User: Which surface of the TonB-dependent receptor plug domain-containing protein does this 92-residue minibinder cover?

Target: MKSSLLIILSATLFGCSHPHAFVLNDTEKNRYYVSEMVNKVFEENQINESPLIVINGIPFEYDKKQDTILLPLKKSDIKSLNFLNQNSSRIIYNEKENGGAIIITTKNSD

Starting binder: QLSPKETYAQNNMLTRMVRFLEERAKSGEPDDETDKQIFQLAISIIKNANKGDIDKGLLKQLLAVLEKFEADSKENRQIAKEAKQQLKKALA

The two are predicted to dock like this:
């Protein structure tokens, strides 16, 4: 009981950071699809709060001062969603001081 | 269909993966999480690619490297096996 309370209090006192909300241009049901993966891998200490977002190989630039980042995608556009921790992202993108990456590939429409 | 810029970026990403796996095969220093993420990303790119999106020579290089690569864990051996299967399918 006391140990659990101390752990909870310590986490709240240090103001745990959180990643941006990466929101799709989609309905309420689908809009948090990417954000949910980002939150999961962030909680696993695999990425930081401001990961590189890559769409079809192209880095997506976003304003790191905004809490919510709109991605120009619907969930149905996404063929795959991968993550790279900091070490893997450095290998692929040759960026030594990055916070990891979320890699999105989309459907190739006719 | 990917734009020319997207096509170039995807092929460059796969080129970096080939170079990494070649160096990993020589050095032998294990990093299961990195290997896993590289294999999973390669599978995703290859499965989702349209005909002509990926240079065929690059697919052959990646397959050759993976056939020599000895993954360190049961999980990564299975993921590498899937990556090889996807490459053979793409090259067929």
């Amino acid at each position: 009981m006391k140990s659990s309370l101390l752990i909870i209090l310590s986490a709240t006192l240090f103001g745990c950071s959180h990643p941006h909300a990466f929101v799709l241009n989609d309905t309420e049901k689908n809009r948090y699809y990417v954000s949910e993966m980002v939150n999961k891998v962030f909680e696993e200490n695999q990425i930081n709060e401001s990961p590189l977002i890559v769409i079809n190989g192209i880095p997506f630039e976003y304003d790191k001062k905004q809490d919510t980042i709109l991605l120009p995608l619907k969930k149905s556009d996404i063929k795959s969603l991968n993550f790279l921790n900091q070490n893997s992202s450095r290998i692929i993108y040759n960026e030594k001081e990055n916070g990891g990456a979320i890699i999105i590939t989309t459907k190739n429409s006719d | 269909q990917l734009s020319p810029k997207e096509t170039y970026a995807q092929n460059n990403m796969l080129t970096r993966m080939v170079r990494f796996l070649e160096e990993r095969a020589k050095s032998g220093e294990p990093d299961d999480e990195t290997d896993k993420q590289i294999f999973q990303l390669a599978i995703s790119i290859i499965k989702n690619a349209n005909k002509g999106d990926i240079d065929k020579g690059l697919l052959k290089q990646l397959l050759a490297v993976l056939e020599k690569f000895e993954a360190d864990s049961k999980e990564n051996r299975q993921i590498a096996k899937e990556a090889k299967q996807q490459l053979k399918k793409a090259l067929a």

Model: It covers a loop at target N56 to I58, a helical patch from N87 to Y93, and neighbouring strands that include N82, L84 and I103. Binder helix 1 lies across the loop and target I91 and I92, while helix 2 runs from target S88 along the strands. All structures and binding outcomes here are computed predictions, not measurements.

User: Taking the best design so far as the parent each time, what does Q1E/E6D/F20M do?

Model: It is predicted to be severely damaging. In the parent, binder E6 rests against target N56 and I58, F20 meets I91, and Q1 grazes N108 and S109. The variant cannot be placed reliably, and no single mutation can be blamed.

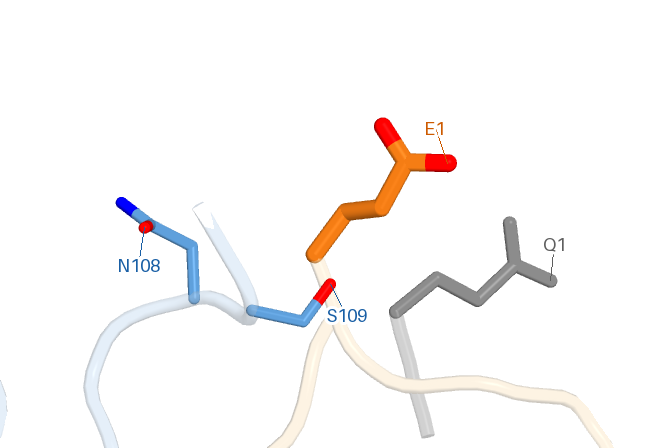
Binder Q1E with target N108 and S109, showing the old side chain in gray, the new in orange and target residues in blue. Here and below, any dashes link polar atoms that lie close in one sampled model; only those that persist from model to model count as bonds in the text.

User: What about R16Y/T34S/N48Q?

Model: The modelled interface deteriorates sharply. The parent has hydrogen bonds from binder R16 to the target I92 backbone, T34 to N87 and S88, and N48 to S80 and T105. None of the replacements keeps a stable contact, and the binder shifts.

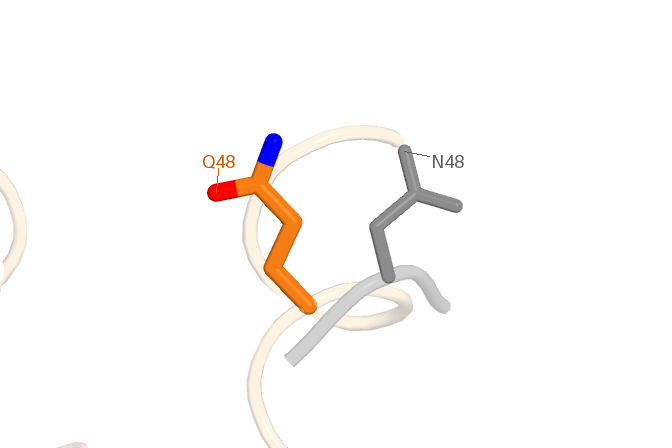
Binder N48Q, with the old binder overlaid on the new pose and no target residue near enough to draw.

User: How does L2G/E6R/R16L fare?

Model: This variant is predicted to be very damaging. It replaces side chains that lie against target N56, I58 and I92, and reverses the charge at binder position 6. No dependable binding position emerges, so the new contacts are unknown.

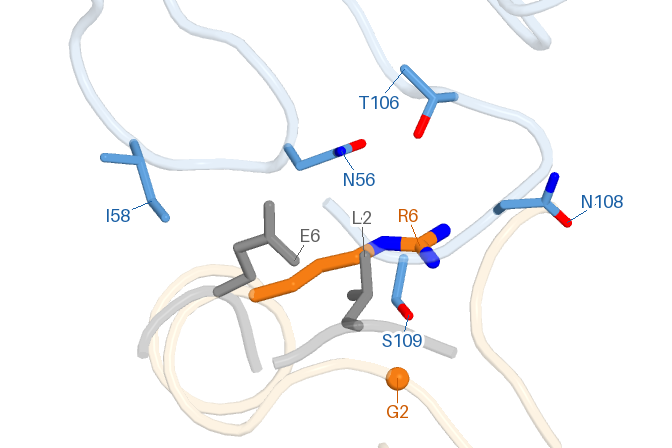
Binder E6R and L2G with target N56, I58, T106, N108 and S109.

User: And E6Q/A9Q/R16L?

Model: The modelled interface deteriorates. The binder shifts, and its positions 6 and 9 move from the target's N56 to I58 stretch onto P59. Binder L16 touches target I92, Y93 and N94, but leucine cannot supply arginine's hydrogen bond to the I92 backbone.

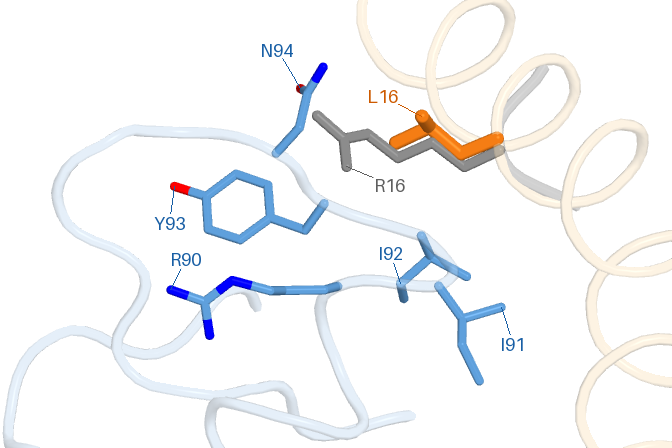
Binder R16L with target R90 to N94, the old binder overlaid on the new pose.

User: What does E33R do?

Model: It is predicted to be damaging. Binder E33 only brushes target Q46 and N85, and arginine finds no lasting partner. The cost may be indirect, since binder Q10 loses contact with target N56 and binder N48 loses its hydrogen bond to S80.

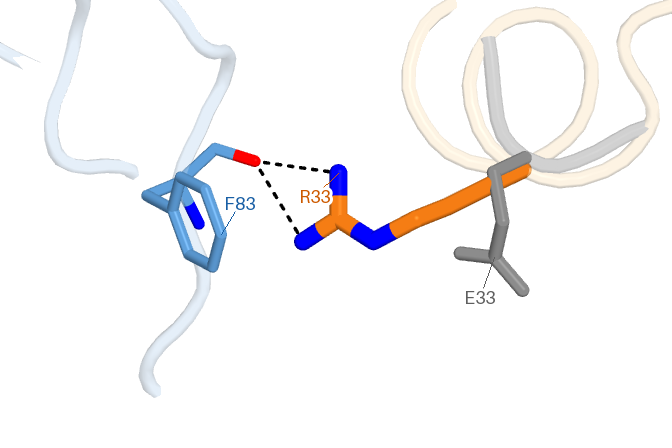
Binder E33R with target F83, the old binder overlaid on the new pose.

User: How about T34A?

Model: The modelled interface deteriorates with alanine here. Binder T34 hydrogen-bonds to target N87 and S88, whereas alanine only skims N85 and S88. Losing the hydroxyl probably loosens this end of helix 2.

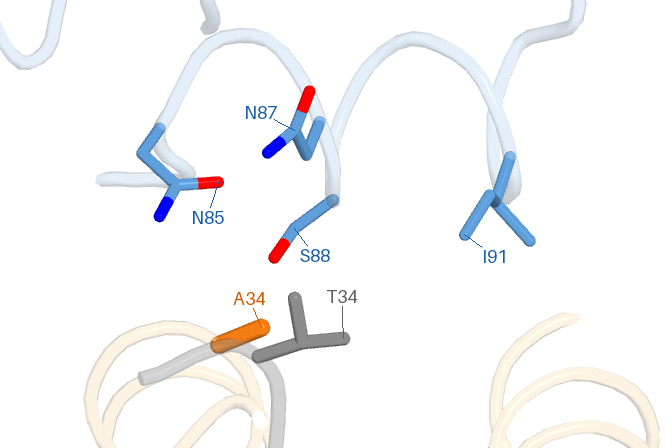
Binder T34A with target N85, N87, S88 and I91.

User: What happens with Q10R?

Model: The mutation is predicted to be damaging. Binder Q10 sits against target N56, while arginine holds no consistent contact. A neutral amide may suit this polar loop better than a longer, charged group.

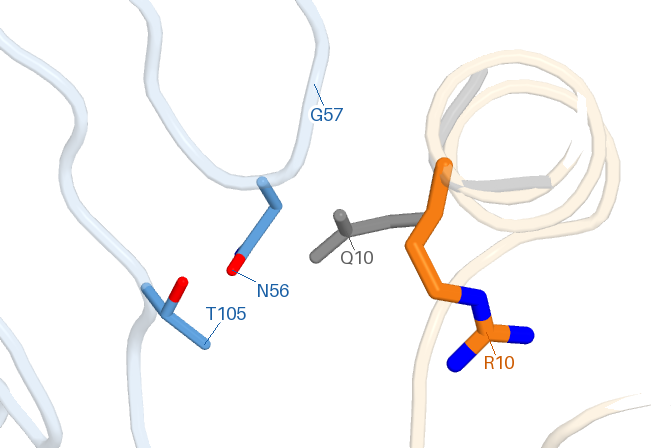
Binder Q10R with target N56, G57 and T105.

User: And L2I?

Model: Here too the modelled interface deteriorates. Leucine in the binder's N-terminal loop rests on target N56, but isoleucine only grazes N56, T106 and N108. Branching closer to the backbone may spoil the fit.

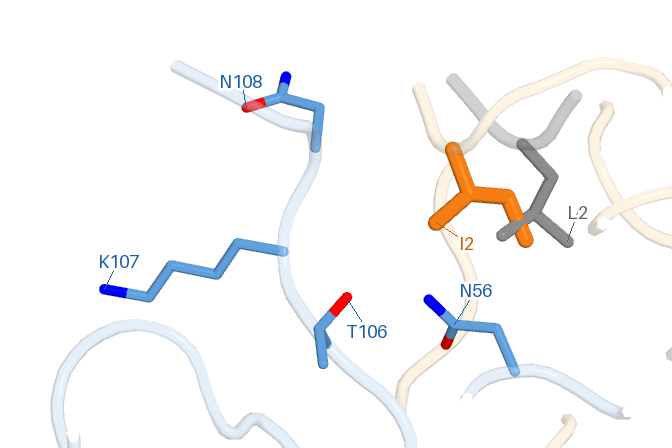
Binder L2I with target N56, T106, K107 and N108.

User: What does A9S do?

Model: It is predicted to be highly damaging. Binder A9 fits against target G57, and serine loses that contact. The binder shifts, with its L2 leaving target N56 for F60, Y62 and L71. A hydroxyl may be hard to accommodate so close to the target backbone.

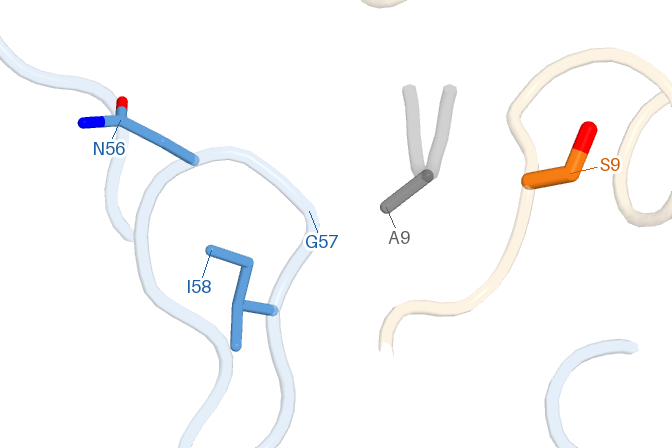
Binder A9S with target N56, G57 and I58.

User: And A9N at the same position?

Model: The modelled interface deteriorates, though less than with serine. Asparagine keeps only a light touch on target G57. Both polar replacements lose to alanine, suggesting that a nonpolar methyl suits this spot, but size alone does not explain their order.

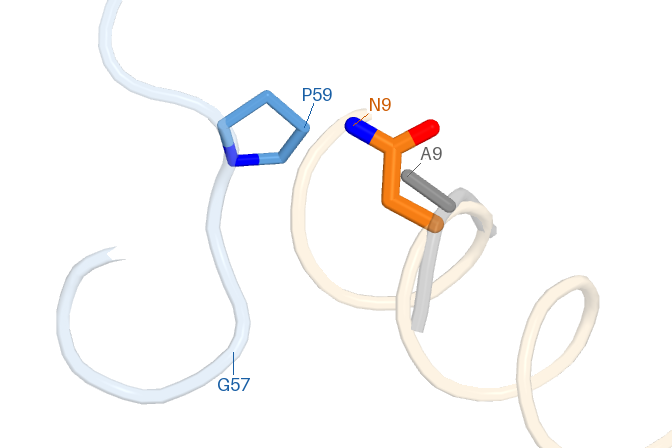
Binder A9N with target G57 and P59, the old binder overlaid on the new pose.

User: How does L2R/R19K/K26A fare?

Model: It is predicted to be advantageous, and all three mutations pass into the new parent. Binder R2 keeps leucine's contact with target N56 and adds hydrogen bonds to the side chain and backbone of T106. Binder Q1 and N50 also gain hydrogen bonds, to target S109 and N108 respectively. Helix 1 positions 19 and 26 have no persistent target contact before or after, so arginine's reach and donor groups are the likeliest explanation, although no variant isolates L2R.

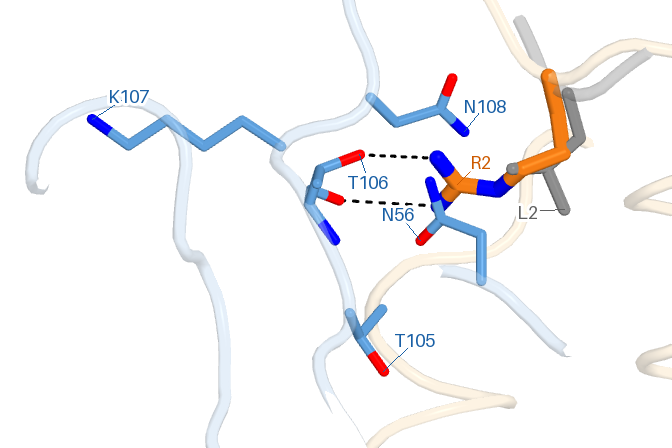
Binder L2R with target N56 and T105 to N108.

User: What does T34A do in this parent?

Model: It is again predicted to be damaging. Binder T34 now only brushes target N85, N87, S88 and I91, and alanine retains just a faint contact with S88. Binder M13 and M17 also lose contact with target I92, so threonine may help seat the binder even without clear hydrogen bonds.

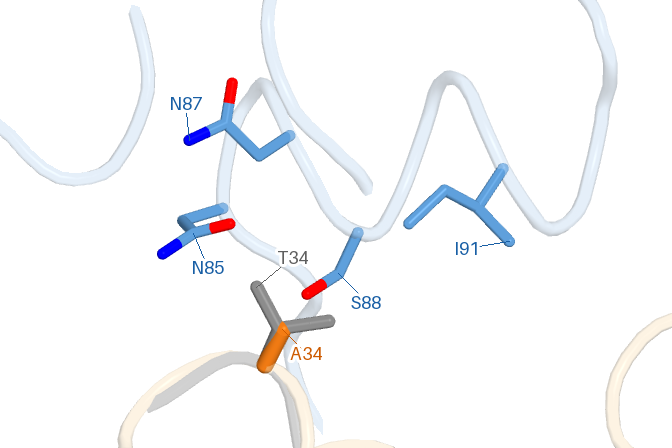
Binder T34A in the R2-containing parent, with target N85, N87, S88 and I91.

User: What about F20V?

Model: The modelled interface deteriorates greatly. Valine still touches target I91, as phenylalanine does, but binder M13 and M17 come away from I92. The large aromatic ring may keep helix 1 seated across this hydrophobic patch.

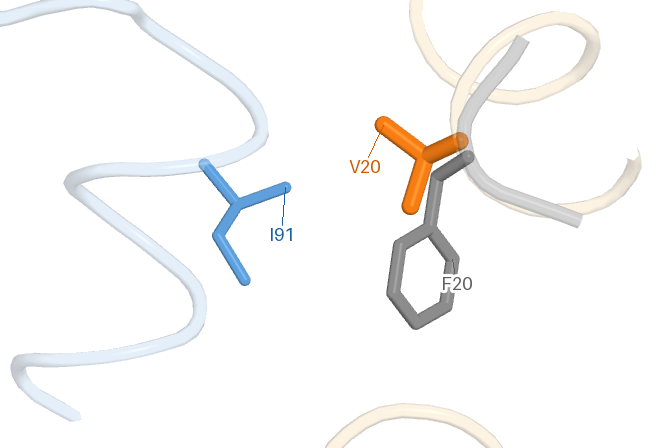
Binder F20V with target I91.

User: And M13E?

Model: The modelled interface improves, and this variant becomes the parent. Glutamate keeps methionine's contacts with target I92 and Y93 and adds a hydrogen bond to Y93. Its methylene groups plausibly preserve the packing while its carboxylate accepts a bond from the tyrosine hydroxyl. Elsewhere, binder E6 gains a hydrogen bond to target N56, and binder Q1 trades its bond to S109 for contact with D110.

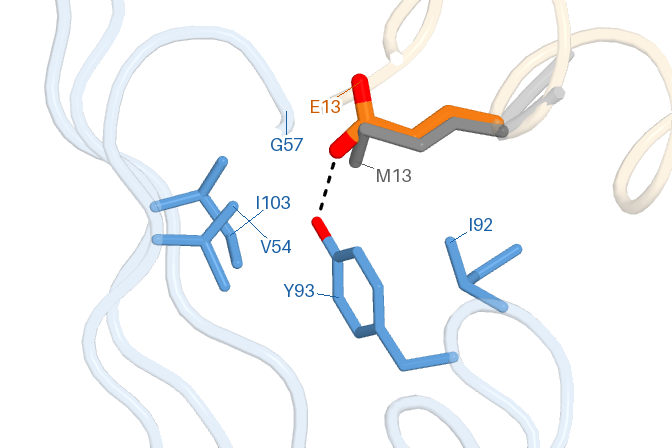
Binder M13E with target V54, G57, I92, Y93 and I103.

User: What happens with E13D/R16K/D53K?

Model: The combination is predicted to be damaging. The shorter binder D13 still meets target I92 but loses Y93, and the loop residue K53 loses aspartate's hydrogen bond to target N108. Binder K16 stays on target I92 and gains a bond to its backbone, while binder D31 and T34 lose theirs to N87. The effects of the individual mutations cannot be separated.

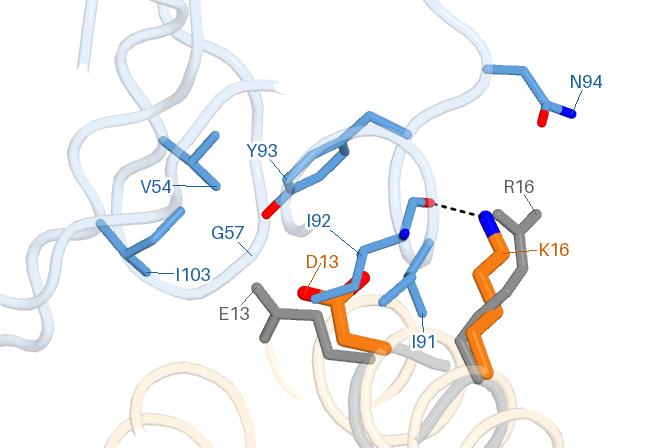
Binder E13D and R16K with target residues including I91, I92, Y93 and N94.

User: How about Q10M?

Model: The modelled interface deteriorates markedly. Methionine touches target N56 just as glutamine does, so the local contact does not explain the result. Losses appear elsewhere, between binder Q1, R2 and E13 and target D110, N108 and I92 respectively.

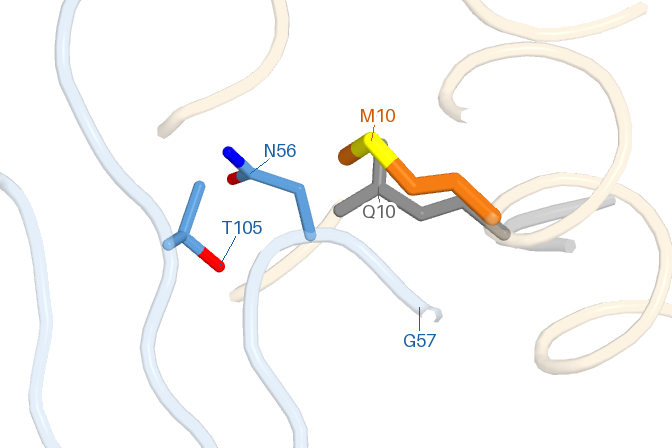
Binder Q10M with target N56, G57 and T105.

User: What does Q1S do?

Model: It is predicted to be tolerated, with essentially no change, and the parent keeps Q1. Contact with target D110 gives way to a hydrogen bond between the backbones of binder S1 and target S109, which suggests some latitude in this terminal side chain.

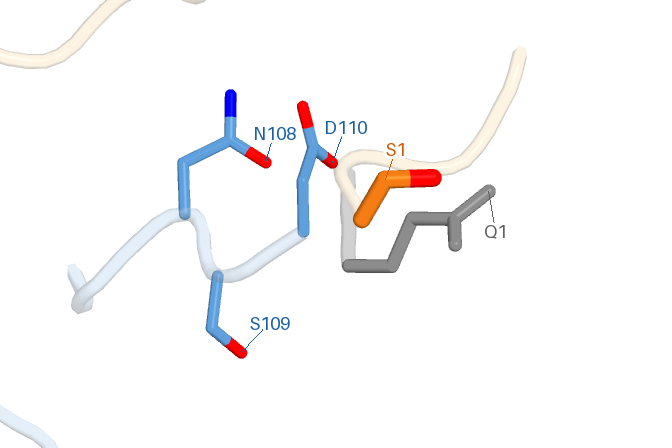
Binder Q1S with target N108, S109 and D110.

User: Which design is best overall?

Model: The one carrying L2R/M13E/R19K/K26A is predicted to be far better than the start, and its interface is modelled with confidence.

Final binder: QRSPKETYAQNNELTRMVKFLEERAASGEPDDETDKQIFQLAISIIKNANKGDIDKGLLKQLLAVLEKFEADSKENRQIAKEAKQQLKKALA

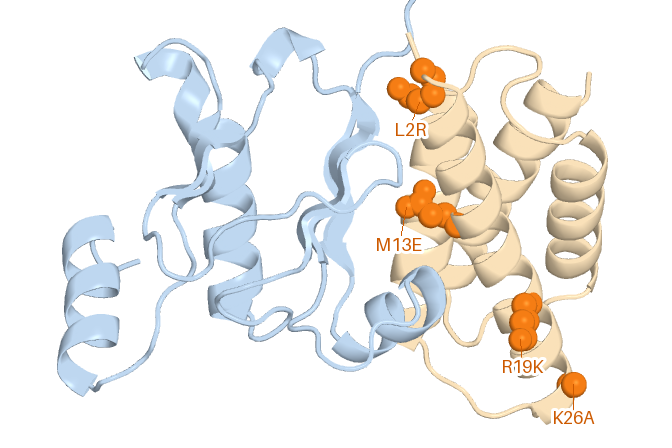
The final complex, with the target in pale blue, the binder in pale orange and the L2R/M13E/R19K/K26A side chains as orange spheres.

User: What does this target want from a binder?

Model: The predictions favor hydrophobic packing bordered by hydrogen bonds. On binder helix 1, they favor a small nonpolar A9 against target G57, a bulky F20 on I91, and a glutamate at 13 that both packs and reaches Y93. Around target N56, they favor keeping binder E6 and Q10, along with an arginine at 2 that also bonds to T106, though its benefit is seen only in combination.

On binder helix 2, the predictions favor threonine at 34 beside target N87. The best model also has binder R16, M17 and I38 on target I92, binder L41 on L84 and I103, and the polar binder residues Q37, S44 and N48 along the strands, although none of these is varied alone.

The predictions argue against serine or asparagine at binder position 9, arginine or methionine at 10, isoleucine at 2, arginine at 33, and shrinking F20 or T34. They favor side chains that add a hydrogen bond while preserving the packing already in place.